Designing a minibinder against a Nitrososphaerota archaeon response regulator

Target, a response regulator from a Nitrososphaerota archaeon: MQDERGAFQSRKTVCLVDDEAHITSVIKKGLEQEGYIVHDYNDPIKAWEYFKVNGKNCTVVLSDVRMSGMNGFEFCRRVKEIRPEAPVILMTAFEMNQSEVSKVMPSASVDGFIQKPVSMKKLKEVIDEFASRPGDVVRLPCRISPT

Starting binder: DEEEEIEELEREIEELLRKLEHSSPDRREFVRLLSLLFKKVRSGDMSPRQRKEQLREIRDLLAEIMED

Computed backbone of the complex, before any changes:
């Protein structure tokens, strides 16, 4: 029996990027309680370096827009250069939609936005929507060993 | 006074946008997005508190672009 429980064999992995460690710690803990595997980064450059090697294993990328050194739109662009199909969701203080963004940022390829303040319920809803798209979730017994 | 704080934030944003008019191609689209968001927040139907919070975020994002 593996350390992971059956429900978590889903391989739903979140790449979480936010330059505020308190924020990544809180979101990571909440997502792990909901059964996600979370790789978190406070430096978008390091997150991108990880993604260059391991991006195929990441079901969804969750990034803040406002980050020192590289904003979330730039981070998304770099992720998409490596894996164009990778779902990237940005967290933002603003109400945004794809239509508005496409008009002024035609080079942006963000898959979705979550307006802050963000609840764990909303995060789960959005992540699950995009996590099911790749079809990488393995349908194995999801429950912890029945013993 | 929230109205005075809002007016000051708007002036700061307008100045930052003017200074960033010659942004590098890599940043130009993001500056345009922030300009669009500024317009929406100014004309939007929201409380003065919400407007101030969103204007601060726009100002701060523009200021971060300026630092680069």
């Amino acid at each position: 029996m593996q350390d992971e429980r059956g429900a978590f064999q889903s391989r739903k992995t979140v790449c979480l990027v936010d330059d505020e460690a308190h924020i990544t710690s809180v979101i990571k803990k909440g997502l792990e309680q909901e059964g996600y595997i979370v790789h978190d980064y406070n430096d978008p450059i390091k997150a991108w370096e990880y993604f260059k090697v391991n991006g195929k294993n990441c079901t969804v990328v969750l990034s803040d827009v406002r980050m020192s050194g590289m904003n979330g739109f730039e981070f998304c662009r770099r992720v998409k250069e490596i894996r164009p199909e990778a779902p990237v969701i940005l967290m933002t203080a603003f109400e945004m939609n794809q239509s508005e963004v496409s008009k002024v940022m035609p080079s942006a390829s963000v898959d979705g936005f979550i307006q802050k303040p963000v609840s764990m319920k909303k995060l789960k809803e959005v992540i699950d929507e995009f996590a099911s798209r790749p079809g990488d979730v393995v349908r194995l017994p999801c429950r912890i060993s029945p013993t | 006074d929230e109205e005075e704080e809002i007016e000051e934030l708007e002036r700061e944003i307008e100045e930052l946008l003017r200074k960033l008019e010659h942004s590098s191609p890599d940043r130009r689209e993001f500056v345009r997005l922030l300009s669009l968001l500024f317009k929406k927040v100014r004309s939007g139907d929201m409380s003065p508190r919400q407007r101030k919070e969103q204007l601060r975020e726009i100002r701060d994002l523009l200021a971060e672009i300026m630092e680069d």

All structures and binding effects here are computed predictions, not experimental findings.

Candidate 1. E64Q replaces a glutamate in binder helix 3 that forms a salt bridge with target R66. The mutation is predicted to leave affinity about the same, so the starting design remains the incumbent, the best so far. Q64 hydrogen-bonds to the backbone of target M67, which may offset the lost bridge.

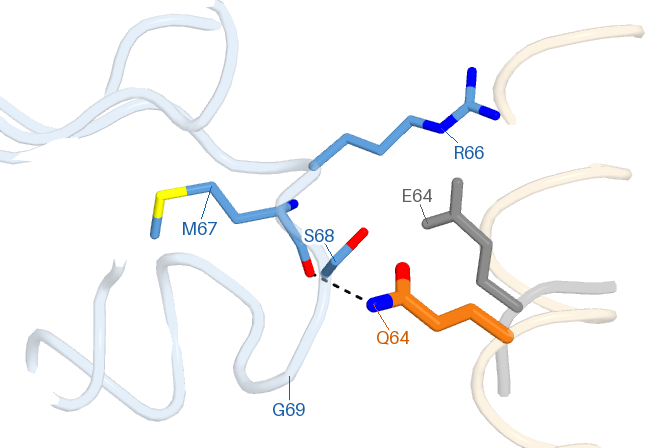
E64Q near target R66 and M67, with the old side chain gray, the new one orange and target residues blue. Dashes in these pictures mark polar contacts in a single prediction; the text counts only contacts that most of the models share.

Candidate 2. F30M removes a helix 2 ring that rests against target V65, N71 and F73. According to the prediction, it makes the binder worse at holding the target. M30 reaches only F73, and a flexible chain probably fits this patch less well than a broad aromatic ring.

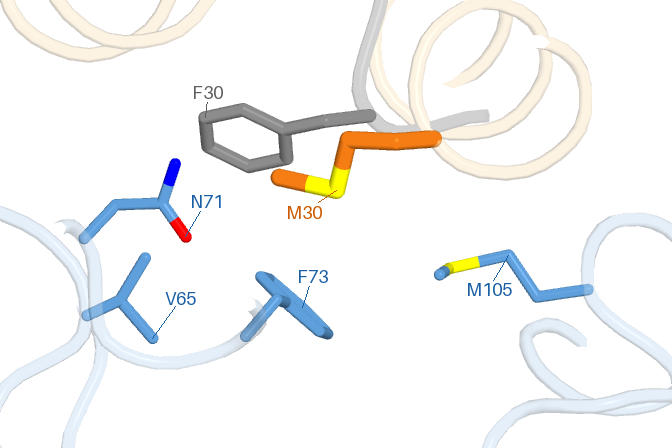
F30M with target V65, N71, F73 and M105.

Candidate 3. F30M now comes with L36M and L37M, also in helix 2, where L36 touches target V104 and L37 touches target F94 and M96. I'd call the trio a predicted loser for binding. M36 adds target E100 and M37 keeps the leucine's partners, but M30 again meets only F73, and binder E57 and E64 lose their salt bridges to target R66. F30M alone could account for the decline.

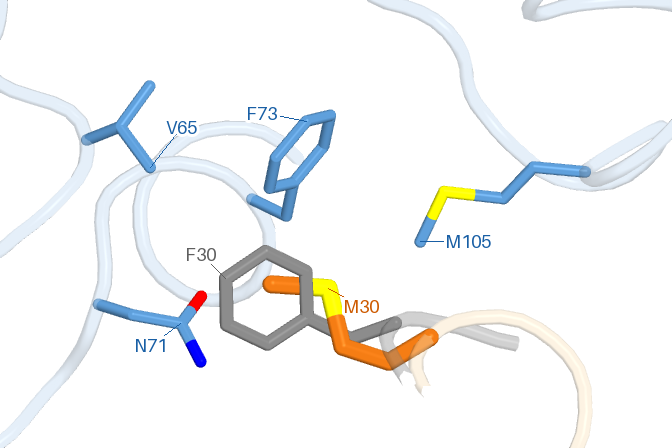
F30M beside target V65, N71, F73 and M105.

Candidate 4. The binder is altered by F30Y, L33Q and L61M. F30 neighbors L33, which nestles among target F73, M96, V104 and M105, while L61 in helix 3 meets target R66 and F94. Its predicted grip is greatly loosened, and no reliable bound structure emerges. I suspect polar glutamine in a greasy patch, though no mutation is isolated.

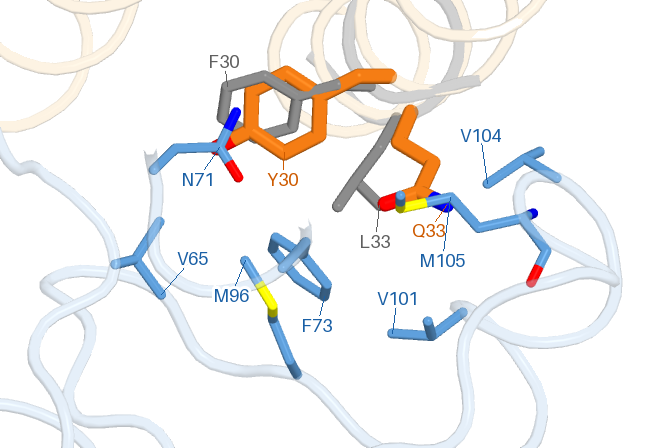
F30Y and L33Q overlaid on the earlier pose, near target F73, M96, V104 and M105.

Candidate 5. L36M is tested alone, replacing the leucine against target V104. The mutation has essentially no effect on computed affinity. M36 extends to target E100 and binder R32 gains a hydrogen bond to the V104 backbone, while binder L33 and L61 lose target M96 and F94 respectively. The gains and losses seem to cancel.

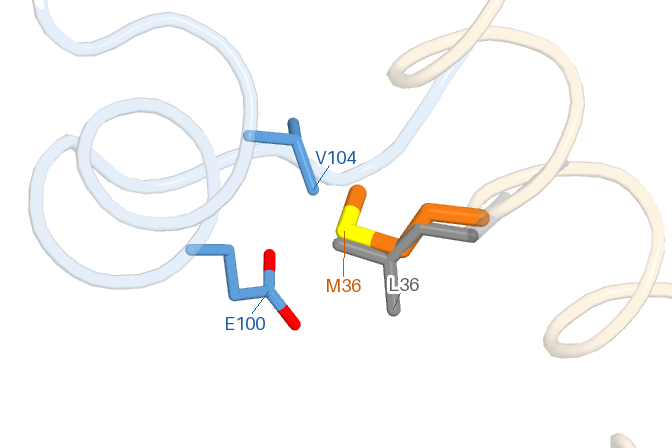
L36M with target E100 and V104.

Candidate 6. E29Y, L33V and E57F change both contact helices. E29 lies against target M105 and P106 and hydrogen-bonds to S107, L33 fills the hydrophobic patch, and E57 pairs with target R66 while touching A93 and F94. According to the prediction, the binder becomes far worse at holding the target, with no dependable docked arrangement. Losing the glutamates' polar bonds or shortening the leucine could each be responsible.

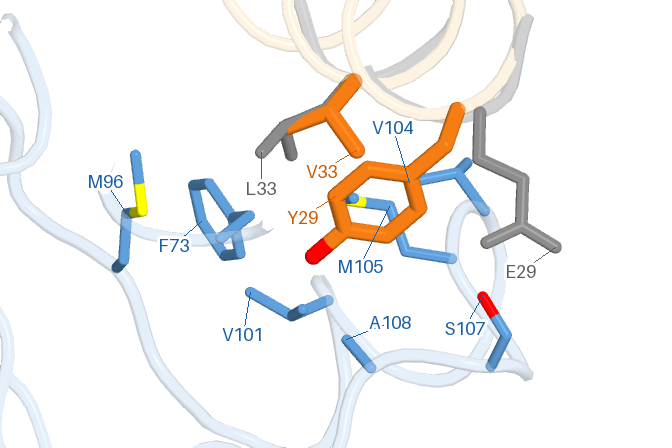
E29Y and L33V overlaid on the earlier pose, near target F73, M105 and S107.

Candidate 7. R18E, E64N and M66L change the binder glutamate paired with target R66 and two binder residues with no lasting target contact. I'd call the set neutral for predicted binding. E18 and L66 stay out of the interface, and N64 only grazes target R66 and M67. Again, the salt bridge from position 64 looks dispensable.

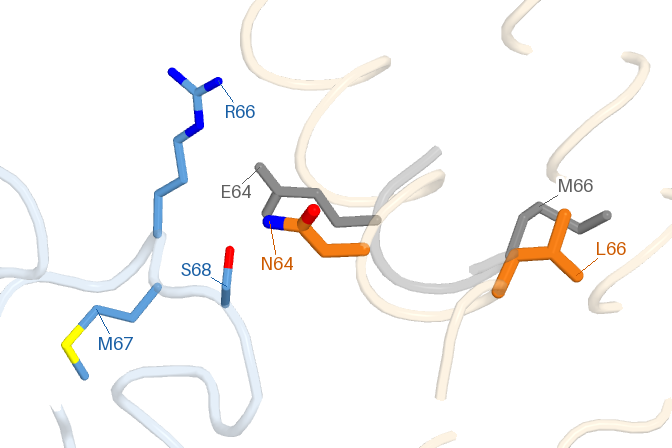
E64N and M66L with target R66, M67 and S68.

Candidate 8. The binder is altered by S35K, L37M and E64Q. S35 has no regular target partner, L37 sits on target F94 and M96, and E64 pairs with target R66. Its modelled grip is tightened, and this becomes the incumbent, with all three mutations carried forward. K35 remains uninvolved, M37 keeps the same partners, and Q64 hydrogen-bonds to target N71 and the M67 backbone. Binder L33, V41 and Q54 pick up packing on target V101, F94 and A93 respectively, while binder E57 loses its bridge to R66 and L61 leaves R66 and F94. A better overall seating may explain the gain. E64Q was neutral alone, and no single mutation can take the credit.

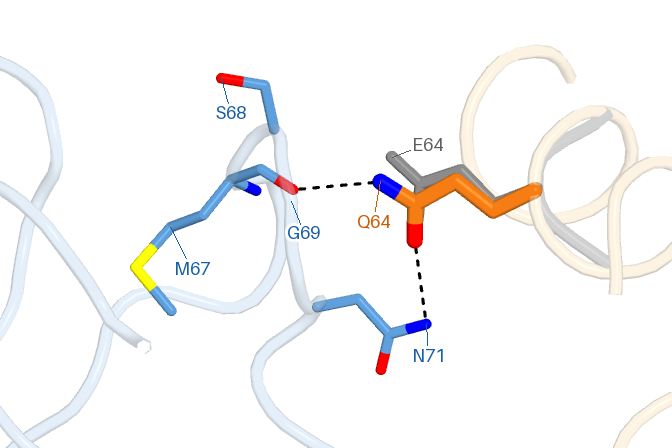
E64Q near target M67 and N71, with the old binder overlaid on the new pose.

Candidate 9. E29R reverses the charge of a residue that rests on target M105 and P106 and hydrogen-bonds to both the backbone and side chain of S107. The mutation severely compromises predicted affinity. R29 merely brushes target V104, M105 and P106. Glutamate can accept hydrogen bonds from a backbone NH and a serine hydroxyl, a job that arginine, a donor, is unlikely to take over.

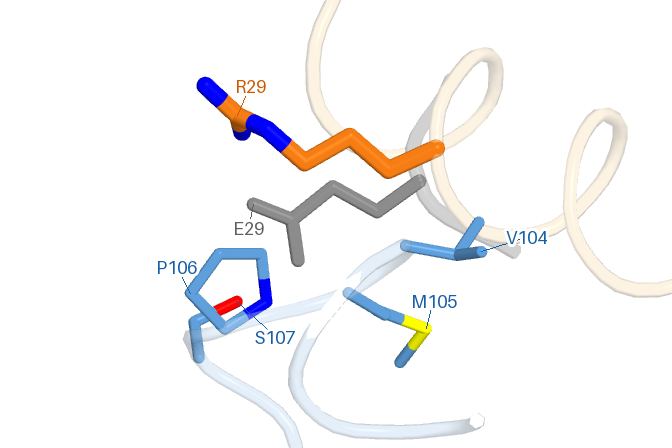
E29R with target V104, M105, P106 and S107.

Candidate 10. R56E replaces a helix 3 arginine lying against target R66. According to the prediction, it makes the binder better at holding the target, and it joins the incumbent. E56 forms a salt bridge with R66, so the likely reason is that repulsion between positive charges has become attraction.

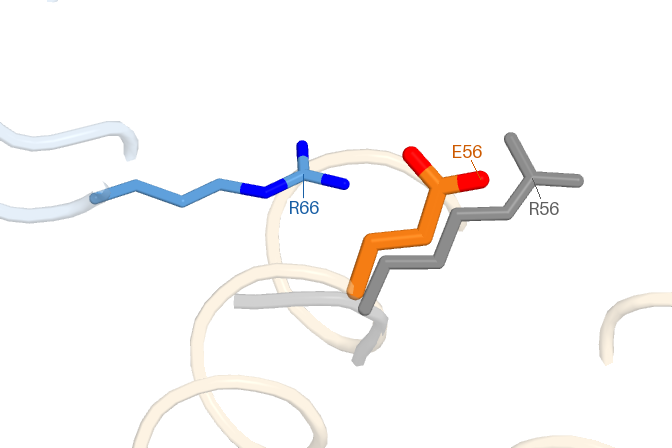
R56E with target R66.

Candidate 11. R32I removes a helix 2 arginine that hydrogen-bonds to the backbone of target V104. I'd call it a heavy loser for predicted binding. I32 packs against V104 but cannot donate that bond, and binder K40 also loses its bond to the backbone of target E95. Hydrophobic contact appears to be a poor substitute for the polar link here.

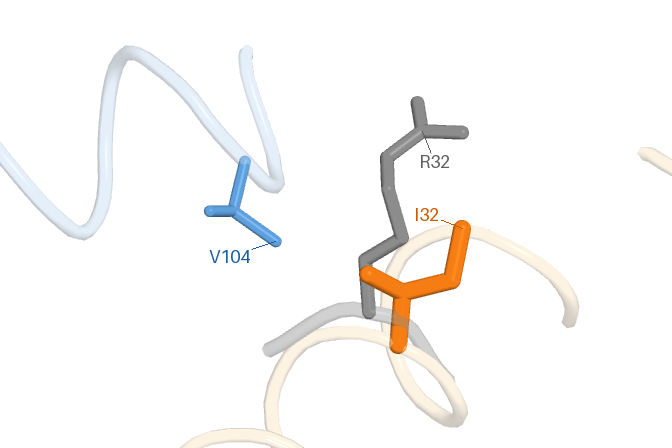
R32I with target V104.

Candidate 12. The binder is altered by F30M, E53A and D68Q. In this incumbent, F30 sits against target F73 and M105, E53 skims target A93, and D68 lies in a loop without a regular partner. Its computed grip is loosened. M30 keeps the same neighbors, and A53 and Q68 contribute little, so the contacts don't explain the drop. It does fit the earlier preference for a ring at position 30.

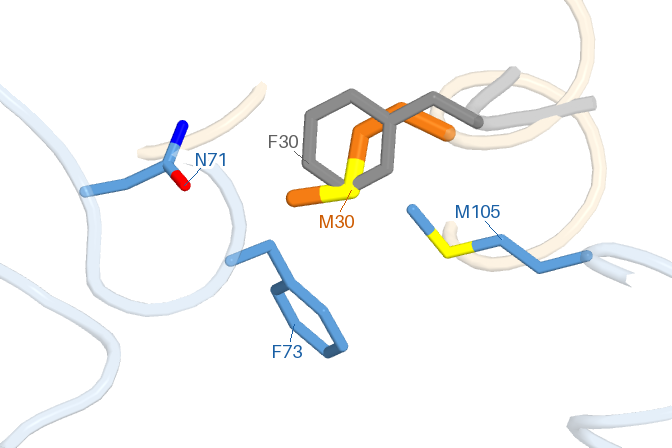
F30M with target N71, F73 and M105.

Candidate 13. R32S, L36K and E57K come together. R32 bonds to the backbone of target V104, and L36 touches target E100 and V104. E57 now lies against target V65, T92 and F94, hydrogen-bonding to T92 and the A93 backbone. The mutations sharply compromise predicted affinity, leaving no trustworthy pose. Serine is probably too short to replace R32, and the lysines put positive charge beside hydrophobic V104 and near target R66. Any of these could matter.

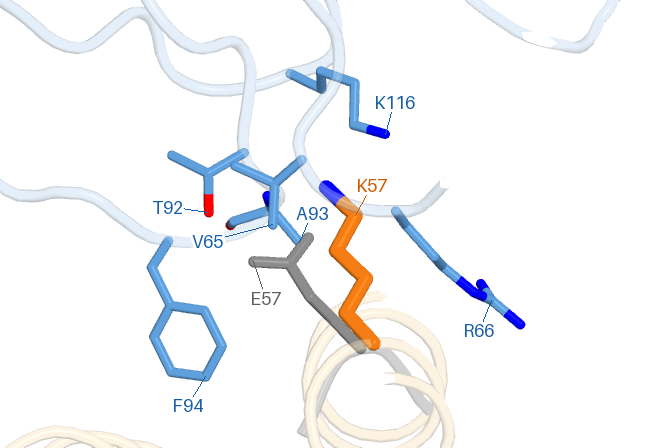
E57K overlaid on the earlier pose, near target R66, T92, A93 and F94.

Candidate 14. E29R, F30V and L61I replace the binder's link to target S107, its ring against target F73 and M105, and a leucine now on target V65 and N71. According to the prediction, the binder holds the target far less well. R29 again makes only glancing contact and V30 keeps just F73, although I61 retains its partners and adds F73. Binder R32 and K40 also lose their backbone bonds. E29R was very costly alone, so this says little about the other two.

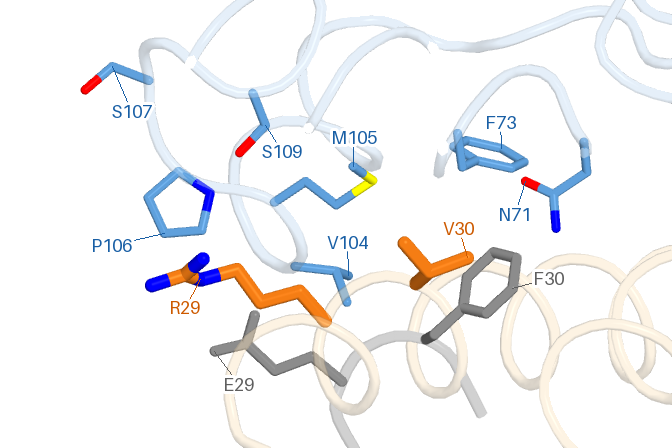
E29R and F30V near target F73, M105, P106 and S107.

Candidate 15. R32Q, K40P and E56L change three charged residues. R32 bonds to the backbone of target V104, and E56 pairs with target R66. K40 lies on target F94, bonds to the E95 backbone and forms a salt bridge with E100. I'd call this a major predicted loser, with no convincing complex to inspect. The salt bridges can no longer form and proline may distort helix 2, but the effects can't be separated.

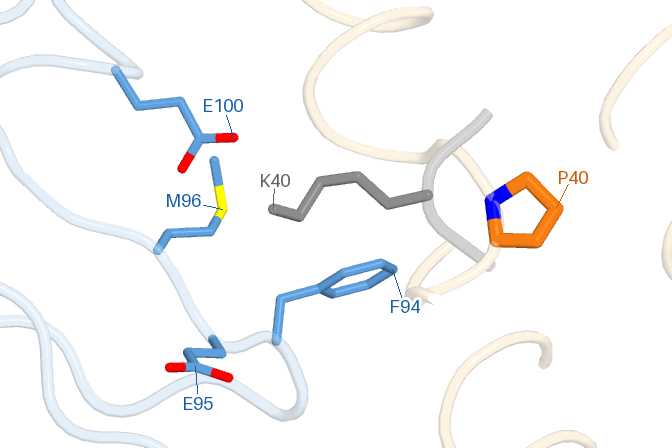
K40P overlaid on the earlier pose, with target F94, E95, M96 and E100.

Candidate 16. The binder is altered by E29V, L33Y and Q54F. E29 bonds to target S107, L33 sits among target F73, V101, V104 and M105, and Q54 rests on target A93 and F94 while bonding to the A93 backbone. Its predicted grip is greatly loosened, and the binder shifts position. V29 and F54 keep some packing but lose the hydrogen bonds. Y33 reaches target V65, F73, M96 and T92, while binder E57 loses its own bond to T92. The bulky tyrosine may be pushing the binder off its seat, though it isn't tested alone.

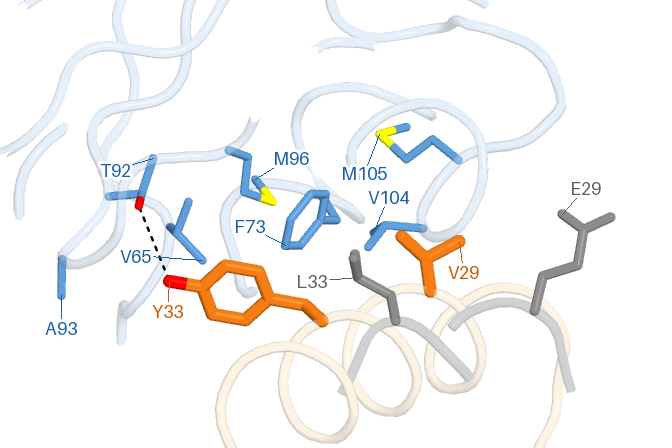
L33Y and E29V near target V65, F73, T92, M96 and M105.

Candidate 17. F30M, G44S and Q64D change the ring on target F73 and M105, a loop glycine with no lasting contact, and the glutamine bonded to target N71 and the backbones of M67 and N71. The mutations badly compromise modelled affinity. M30 keeps its neighbors and S44 stays clear, but D64 hardly reaches N71. Losing the glutamine's bonds plausibly adds to the usual cost of F30M.

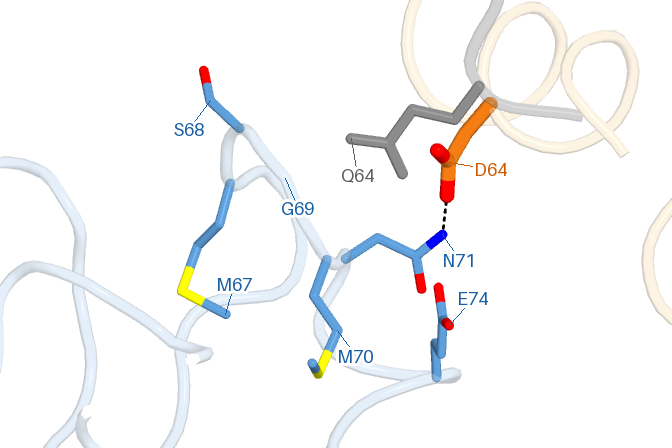
Q64D near target M67, N71 and E74.

Candidate 18. L61F enlarges the leucine against target V65 and N71. According to the prediction, it makes the binder much worse at holding the target. F61 meets V65 and R66 instead, and binder E57 regains its bridge to R66. However, the packing that binder L33, V41 and Q54 gained in candidate 8 disappears, suggesting that the ring is too bulky for that seating.

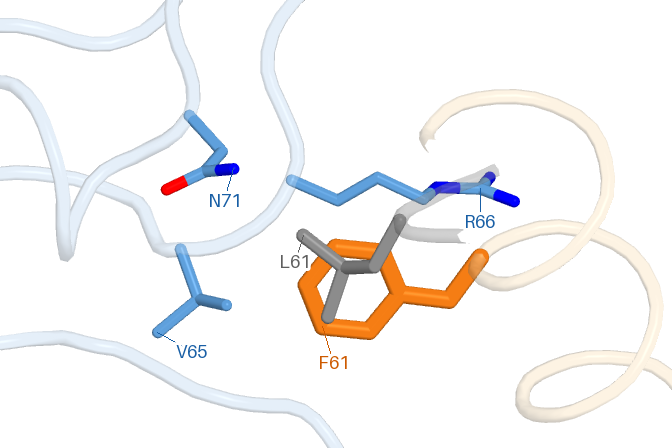
L61F with target V65, R66 and N71.

Candidate 19. E57D shortens the glutamate that touches target V65, T92 and F94 and bonds to T92 and the A93 backbone. I'd call it a big loser for predicted binding. D57 keeps F94 and pairs with target R66 but loses the hydrogen bonds, and binder L61 leaves V65 and N71. Reach seems to matter here, since keeping the charge is not enough.

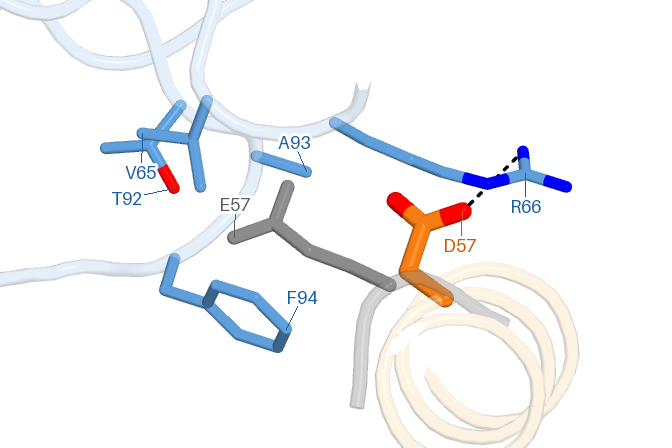
E57D with target V65, R66, T92, A93 and F94.

The best design overall is candidate 10, carrying S35K, L37M, R56E and E64Q. It is predicted to bind far better than the start, with a confidently modelled interface.

Final binder: DEEEEIEELEREIEELLRKLEHSSPDRREFVRLLKLMFKKVRSGDMSPRQRKEQLEEIRDLLAQIMED

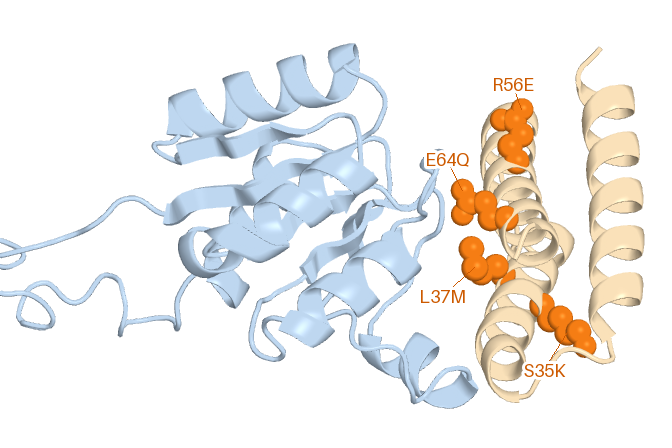
The final complex, with the target pale blue, the binder pale orange and side chains that differ from the start as orange spheres.

The predictions favor a hydrophobic face on binder helix 2: phenylalanine at 30 against target F73 and M105, leucine at 33 among F73, V101, V104 and M105, and M37 and V41 on target F94. Position 36 tolerates leucine or methionine, at least in the starting design. Around that face, they favor polar anchors: glutamate at 29 for target S107, arginine at 32 for the V104 backbone, and lysine at 40 for E95 and E100. The evidence for L33, M37 and K40 comes only from combined mutations, and V41 is never varied.

On helix 3, the models favor acids at 56 and, untested, at 60 facing target R66. They also favor a full-length glutamate at 57 reaching T92 and A93, leucine at 61 against V65 and N71, and glutamine at 64 beside M67 and N71. The things to avoid are arginine at 29 or 56, methionine at 30, isoleucine at 32, aspartate at 57 and phenylalanine at 61. A new salt bridge to R66 appears worthwhile only when the surrounding packing and hydrogen bonds survive.